Side-chain changes in a minibinder against a DUF4143 protein

The target, from a DUF4143 domain-containing protein of Acidobacteriota: MWGAAAGPLGGPILETAVLLQIVKAFVSRGEEPRIYFWRASAGAEVDLVVATGGKLIPIEVKLSSTPRPAMANWIRVFREDLGEKAAPSFVIHPGEVRLPLAPHVVALPFSEL

The starting minibinder, 77 residues long: MSRREVELVAEYLGLPEEEVLNDPDFSRMMKLYFLMAGALGYTPSKEDMREVYEVFRSKGRFFFPFPRRFLEYLRRR

The predicted pose of the binder on its target:
Amino acid sequence: MWGAAAGPLGGPILETAVLLQIVKAFVSRGEEPRIYFWRASAGAEVDLVVATGGKLIPIEVKLSSTPRPAMANWIRVFREDLGEKAAPSFVIHPGEVRLPLAPHVVALPFSEL
Amino acid sequence: MSRREVELVAEYLGLPEEEVLNDPDFSRMMKLYFLMAGALGYTPSKEDMREVYEVFRSKGRFFFPFPRRFLEYLRRR
Repeated sequence: MWGAAAGPLGGPILETAVLLQIVKAFVSRGEEPRIYFWRASAGAEVDLVVATGGKLIPIEVKLSSTPRPAMANWIRVFREDLGEKAAPSFVIHPGEVRLPLAPHVVALPFSEL
Repeated sequence: MSRREVELVAEYLGLPEEEVLNDPDFSRMMKLYFLMAGALGYTPSKEDMREVYEVFRSKGRFFFPFPRRFLEYLRRR
């Protein structure tokens, strides 16, 4: 199933796989999942926001295996808006490279999630 | 959502299909839910869909609801 992430429906499939891993983490701790979608009035969107420890973790999911700084653009908007509530943030991708894209924003391979 | 999934949601909620599709946030939420359920071999129930819909309407369109039966199924896996 997850091997189909690169196809025409790859975005929703990869996002679903990321979501499941997060939900499993909450459930394994005996906690109710606290997950949100985020959209600003100016059209900025972050795929998932996870609320834990009094902080908000913004997560983008990108199909590209080659992470680029522009992929962190909406997370940077989120972090500016939320200030101290914003936790370290991630751009999840199907490639193998882990690297920083911006202050407090890391491109993280799905396999390391 | 597939056309089949839209028909199922509309039937279970007692809504016209156009109302199911009218809200892109609800449509995205249901699509993700169906994809998660499919990945786990879980069959969404009528009560699951009602629970998702009720939370979506009451707690706001940006909170992602997880039906209790779905979470219990996942906990056992």

The target site combined a largely nonpolar helical face (Thr16, Leu19, Leu20, Val23, Val27) with Pro33 and an exposed strand (Ile35, Tyr36, Phe37), bordered by charged Glu15, Arg39, Glu45 and Asp47. The binder covered it with helix 3, helix 5 and a loop that paired with the strand. All structures and binding changes here came from a prediction model's assessment of each interface, not from measurement. Each step altered the parent, meaning the best design so far.

Step 1. Arg28Pro with Leu32Ala made a far poorer predicted binder. In binder helix 3, Arg28 had formed a salt bridge with target Glu15, while Leu32 lay against target Glu15, Leu19 and Phe37. The variant could not be placed reliably. Proline probably strained the helix, and alanine may have left a hollow.

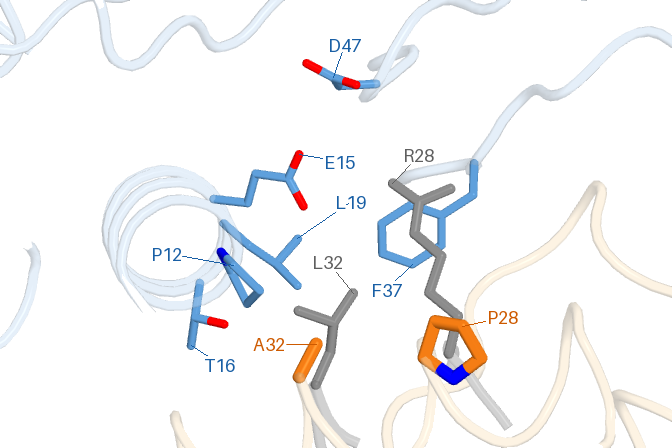
Arg28Pro and Leu32Ala near target Glu15, Leu19 and Phe37, with old side chains gray, new ones orange and target residues blue. In every panel, a dashed line is a polar contact in that particular model; the text counts only contacts that most of the models share.

Step 2. Predicted affinity decreased with Leu32Val, Leu35Pro, Phe63Val and Arg75Leu. Binder Leu35 had covered target Pro12 and Thr16, Phe63 had met target Tyr36, and Arg75 had rested on target Val27. No dependable pose emerged, though valine and proline both suit helices less well than leucine, which may have unsettled helix 3.

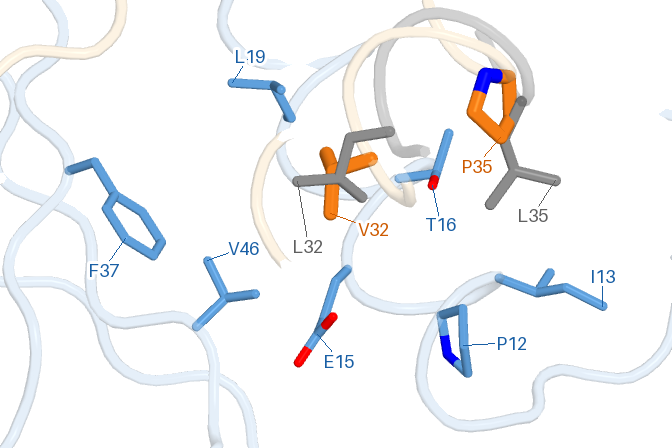
Leu32Val and Leu35Pro beside target Pro12, Glu15, Thr16 and Leu19.

Step 3. Arg28Pro and Phe62Pro together gave a poorer predicted binder. Binder Pro28 made none of the arginine's contacts. In the loop, Pro62 kept the backbone hydrogen bond to target Phe37 but lost the ring's packing against that residue and target Arg39, suggesting that backbone pairing could not make up for missing side-chain contacts.

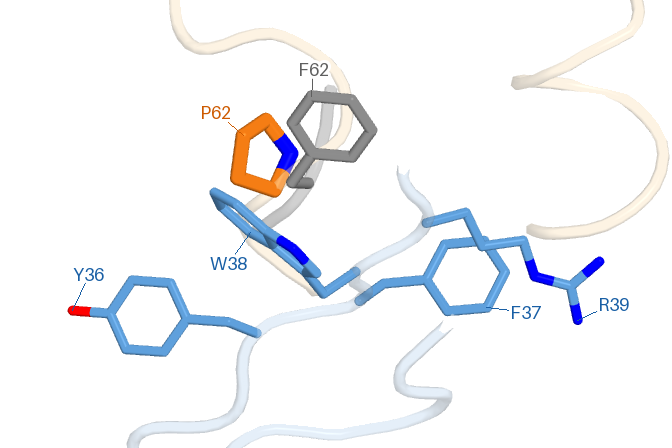
Phe62Pro beside target Phe37 and Arg39.

Step 4. With Arg28Met, Met36Val, Phe64Tyr and Phe70Asp, predicted affinity decreased sharply. Binder Met36 had spanned target Thr16, Leu19 and Leu20, and Phe64 had nestled among target Leu19, Ile35 and Phe37. The variant's position was uncertain. A shorter side chain at 36 and a hydroxyl at 64 could each have spoiled this nonpolar packing.

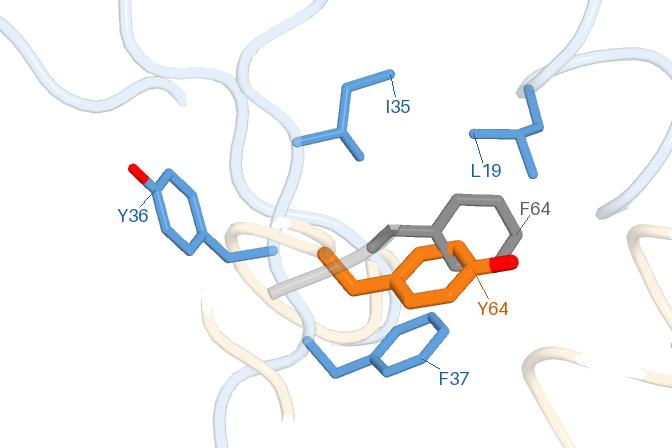
Phe64Tyr, overlaid on the parent's pose, near target Leu19, Ile35 and Phe37.

Step 5. The variant carrying Phe62Tyr and Leu74Asp was a much poorer predicted binder. In binder helix 5, Leu74 had leaned on target Val23 and Lys24. Aspartate would put a charge against that valine, a plausible cost, but without a trustworthy pose the tyrosine could not be excused.

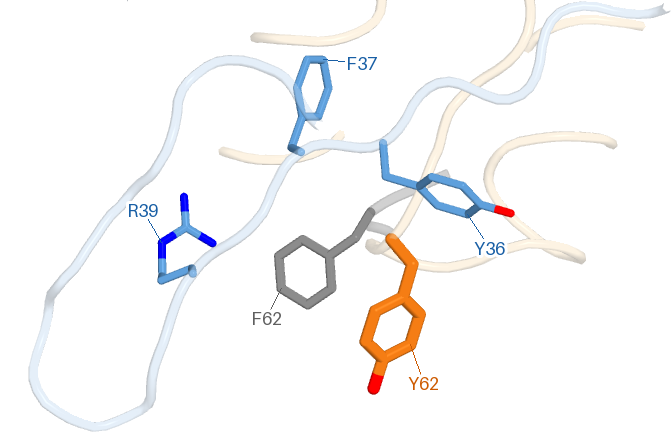
Phe62Tyr, overlaid on the parent's pose, near target Phe37 and Arg39.

Step 6. Predicted affinity increased with Pro24Lys, Met29Ser, Leu32Tyr and Phe64Leu. Binder Tyr32 preserved the leucine's packing and added a hydrogen bond to target Glu15, which lost its salt bridge to binder Arg28. Tyrosine can serve such a boundary, offering a ring to nonpolar neighbors and a hydroxyl to an acid. Binder Leu64 kept the phenylalanine's contacts, Ser29 only grazed target Phe37, and Lys24 paired with target Glu45 while approaching target Arg39. No single substitution could be credited, and all were carried into the new parent.

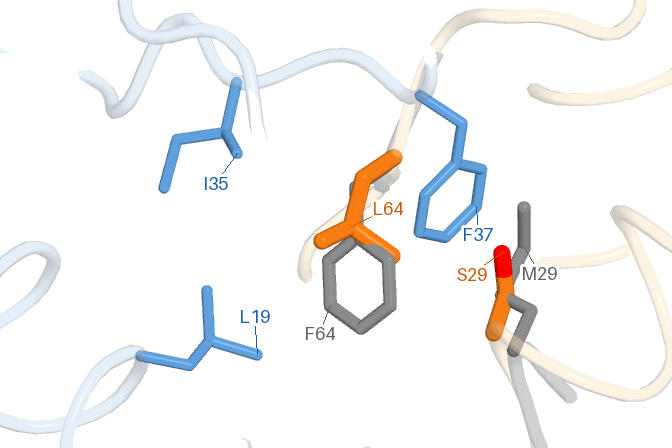
Phe64Leu and Met29Ser near target Leu19, Ile35 and Phe37.

Step 7. Asp25Leu, Arg28Tyr, Arg61Lys and Phe66Leu produced a poorer predicted binder. Binder Asp25 had formed a salt bridge with target Arg39, which leucine cannot do. Binder Phe66 had reached target Leu19, Val23, Pro33 and Ile35, whereas Leu66 touched only the valine. These losses apparently outweighed new contacts from binder Tyr28 to target Ala40 and Ser41.

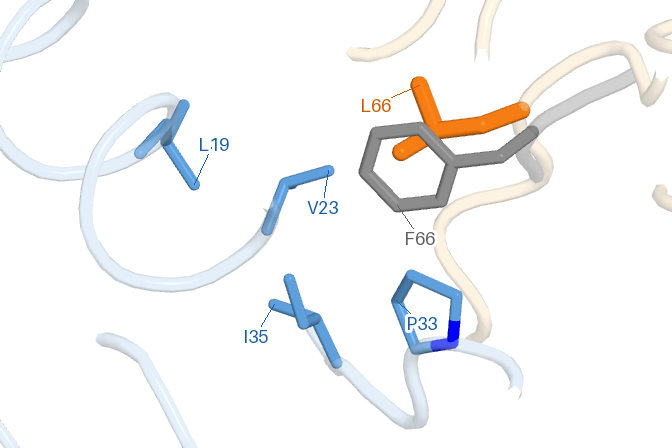
Phe66Leu among target Leu19, Val23, Pro33 and Ile35.

Step 8. A large decrease in predicted affinity followed Met36Leu and Phe66Arg. Both binder positions had faced mainly nonpolar surface, and the model found no convincing arrangement for the variant. Burying arginine's charge in the pocket that had held Phe66 was a likely penalty.

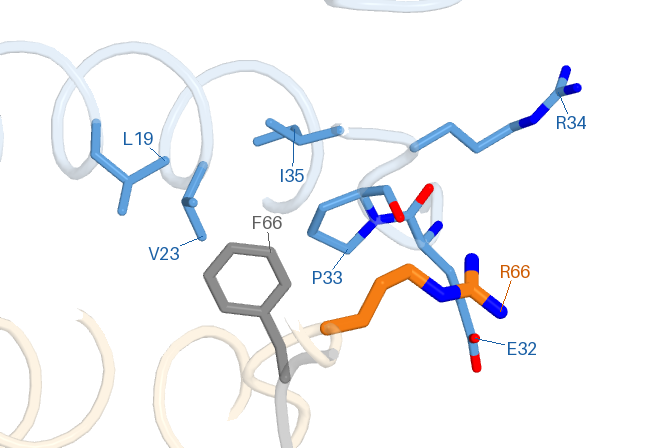
Phe66Arg, overlaid on the parent's pose, near target Leu19, Val23, Pro33 and Ile35.

Step 9. Asp25Ala, Leu35Phe, Leu74Asn and Arg75Tyr yielded a far poorer predicted binder. Its placement was unresolved, so the causes could only be inferred. Alanine removed the binder's acidic partner for target Arg39, and asparagine, like aspartate earlier, offered target Val23 a polar group in place of leucine.

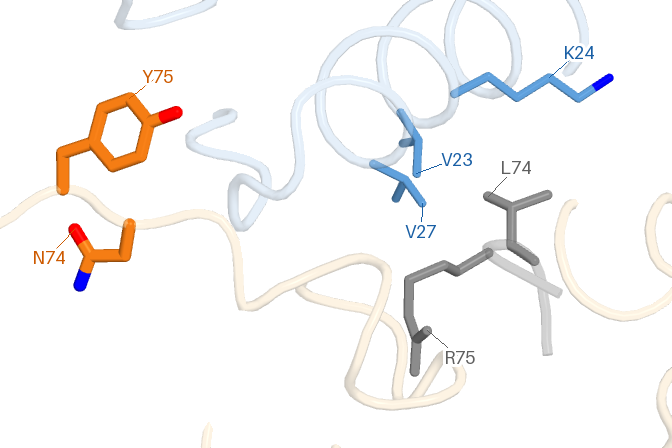
Leu74Asn and Arg75Tyr, overlaid on the parent's pose, near target Val23, Lys24 and Val27.

Step 10. After Asp25Glu, Arg28Lys, Leu35Lys and Leu64Ile, predicted affinity decreased greatly. The binder shifted, and its Ile64 bonded to the backbone of target Phe37 instead of Ile35, leaving target Leu19 behind. Binder Lys35 found a salt bridge with target Glu15, but Glu25 lost the one with target Arg39. Even conservative substitutions may have helped push the loop out of register.

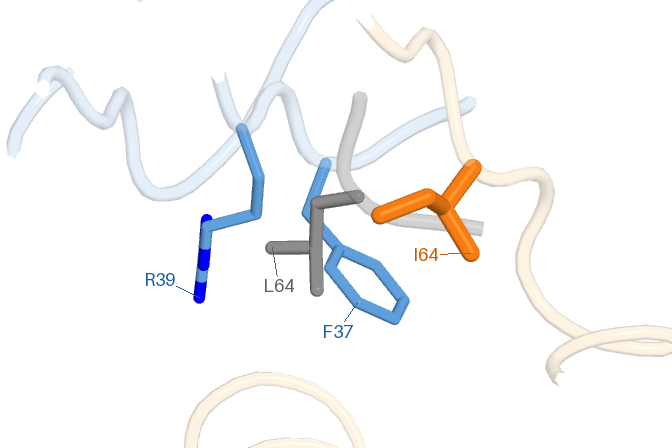
Leu64Ile beside target Phe37 and Arg39, with the parent overlaid on the new pose.

Step 11. Lys24Pro with Arg77Gln gave a better predicted binder, which became the parent. Restoring the binder's proline removed a salt bridge with target Glu45, but also a positive charge near target Arg39. Binder Arg28 now paired with Glu45, though it too lay near Arg39. Proline may have suited the start of helix 3. Position 77 had no lasting target contact before or after, so the contacts did not fully explain the gain.

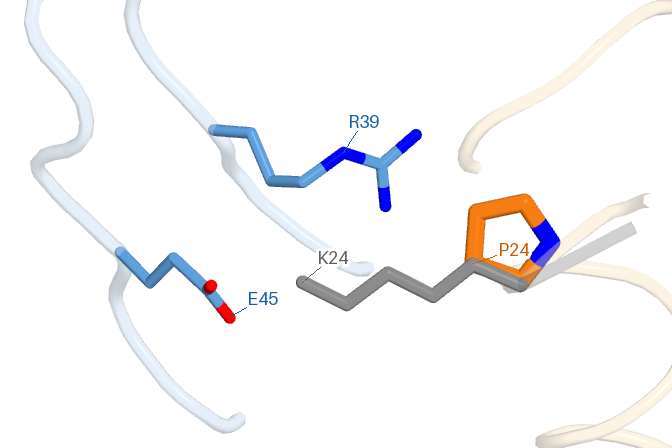
Lys24Pro near target Arg39 and Glu45.

Step 12. Predicted affinity decreased steeply with Arg28His, Leu35Val, Phe63Leu and Leu71Ile. Binder His28 still lay against target Phe37 but, being shorter and mostly uncharged, made no salt bridge with target Glu45. The other positions kept their partners, and binder Ile71 added target Val27, so the contacts only partly accounted for so large a decrease.

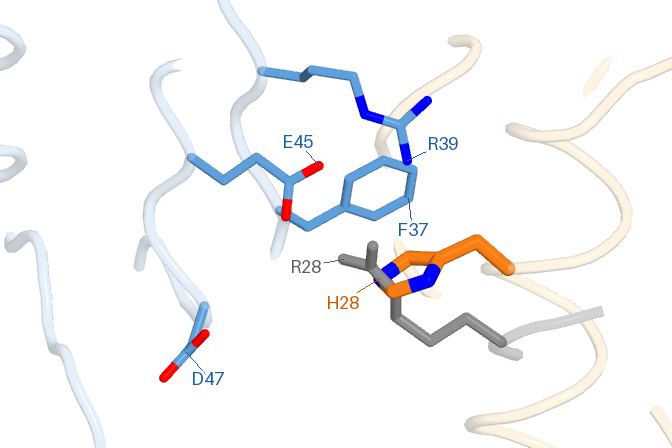
Arg28His near target Phe37, Arg39, Glu45 and Asp47.

Step 13. Phe62His, Leu64Met, Arg68Tyr and Phe70His made a much poorer predicted binder. The loop's backbone hydrogen bonds survived, but binder His62 no longer rested on target Arg39, and Met64 lost target Leu19 and Phe37. Binder Tyr32 also lost its hydrogen bond. New salt bridges to target Glu15 and Asp47 seemingly could not compensate.

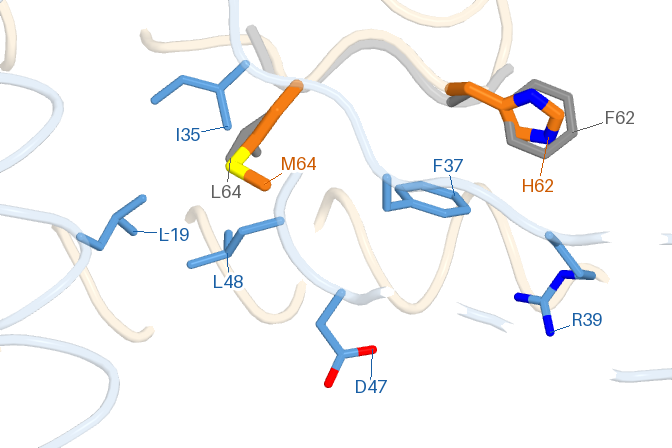
Leu64Met and Phe62His near target Leu19, Ile35, Phe37 and Arg39.

Step 14. Phe66Tyr and Arg75Thr brought a large decrease in predicted affinity. Binder Thr75 still met target Val27, whereas Tyr66 retained target Leu19 and Ile35 but lost Val23 and Pro33. The hydroxyl probably fitted this nonpolar pocket badly, although threonine might also have weakened helix 5.

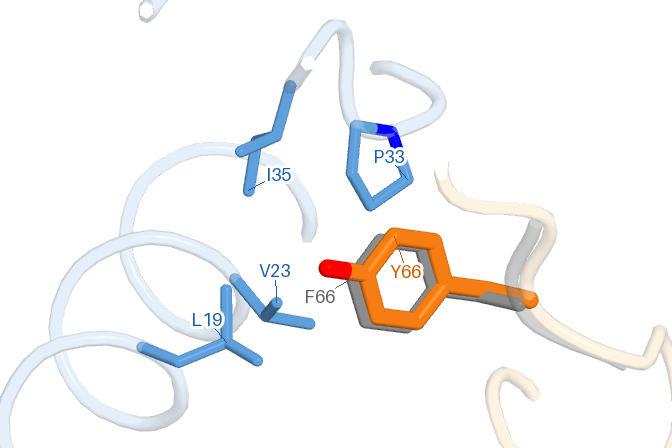
Phe66Tyr among target Leu19, Val23, Pro33 and Ile35.

Step 15. With Ala39Leu and Leu71Tyr, the design was a poorer predicted binder. Both larger side chains gained contacts: binder Leu39 with target Thr16 and Leu20, and Tyr71 with target Val27 and Glu31. However, binder Phe66 lost target Ile35, and Leu74 moved from target Val23 to Val27. The extra bulk may have displaced better-fitting neighbors.

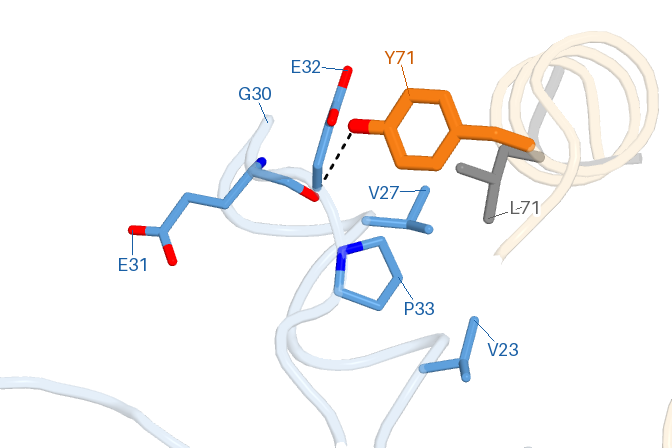
Leu71Tyr near target Val27, Glu31 and Pro33.

Step 16. Predicted affinity decreased drastically when Phe66Arg was combined with Leu71Tyr. Both original binder side chains had touched target Pro33, and the variant had no credible pose. Tyr71 had allowed one in step 15, so suspicion again fell on a charge at position 66.

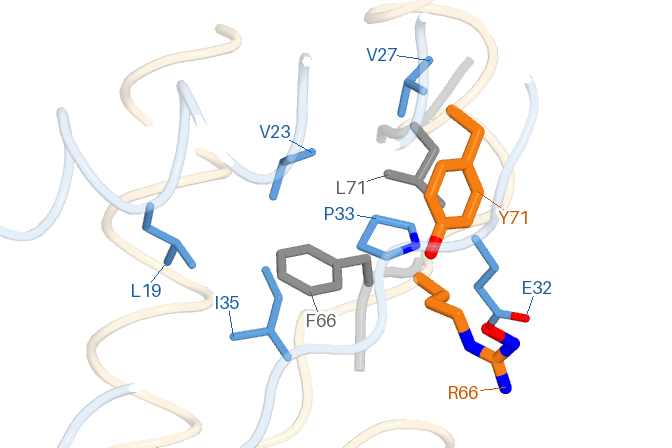
Phe66Arg and Leu71Tyr near target Leu19, Val23, Val27 and Pro33.

Step 17. Met36Leu with Phe63Trp was a far poorer predicted binder. Binder Leu36 kept target Leu19 and Leu20 but missed Thr16. Binder Trp63 added target Arg34 to its contact with Tyr36, yet Phe62 lost its backbone bond and Leu64 lost target Leu19. The larger ring may have pried the loop away.

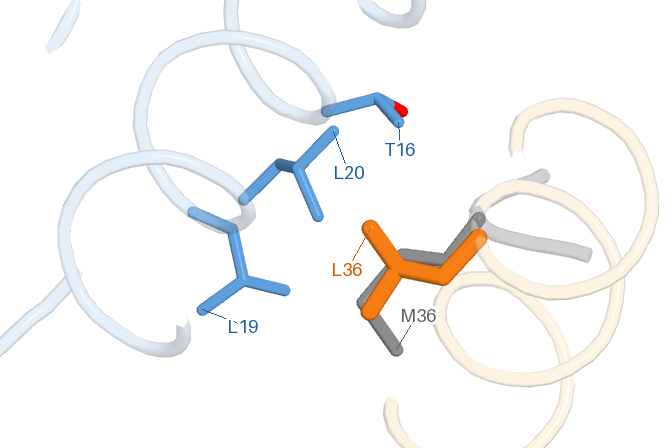
Met36Leu beside target Thr16, Leu19 and Leu20.

The best design came from step 11 and differed from the start by Met29Ser, Leu32Tyr, Phe64Leu and Arg77Gln. It was a far better predicted binder, with a confidently modelled interface.

Its sequence: MSRREVELVAEYLGLPEEEVLNDPDFSRSMKYYFLMAGALGYTPSKEDMREVYEVFRSKGRFFLPFPRRFLEYLRRQ

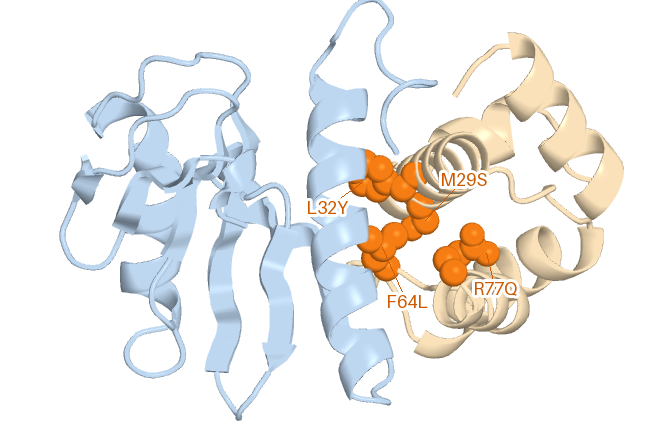
The final complex, with the target pale blue, the binder pale orange and side chains that differ from the start as orange spheres.

The predictions favored a binder loop paired with the target strand, with binder Phe62 and Leu64 bonded to the backbone of target Phe37 and Ile35, and binder Phe63 against target Tyr36. They favored phenylalanine at binder position 66, filling the nonpolar pocket between target Leu19, Val23, Pro33 and Ile35. The target's helical face was best covered by the binder's aliphatic Leu35, Leu40, Leu71 and Leu74 and its flexible Met36. At the polar rim, the preferred arrangement set binder Tyr32 against target Glu15, Asp25 against target Arg39, and Arg28 against target Glu45.

Because substitutions always came in groups, the cautions were tentative. The predictions disfavored proline inside helix 3, polar or charged groups at binder positions 66 and 74, and added bulk that disturbed neighboring packing or the loop's pairing with the strand.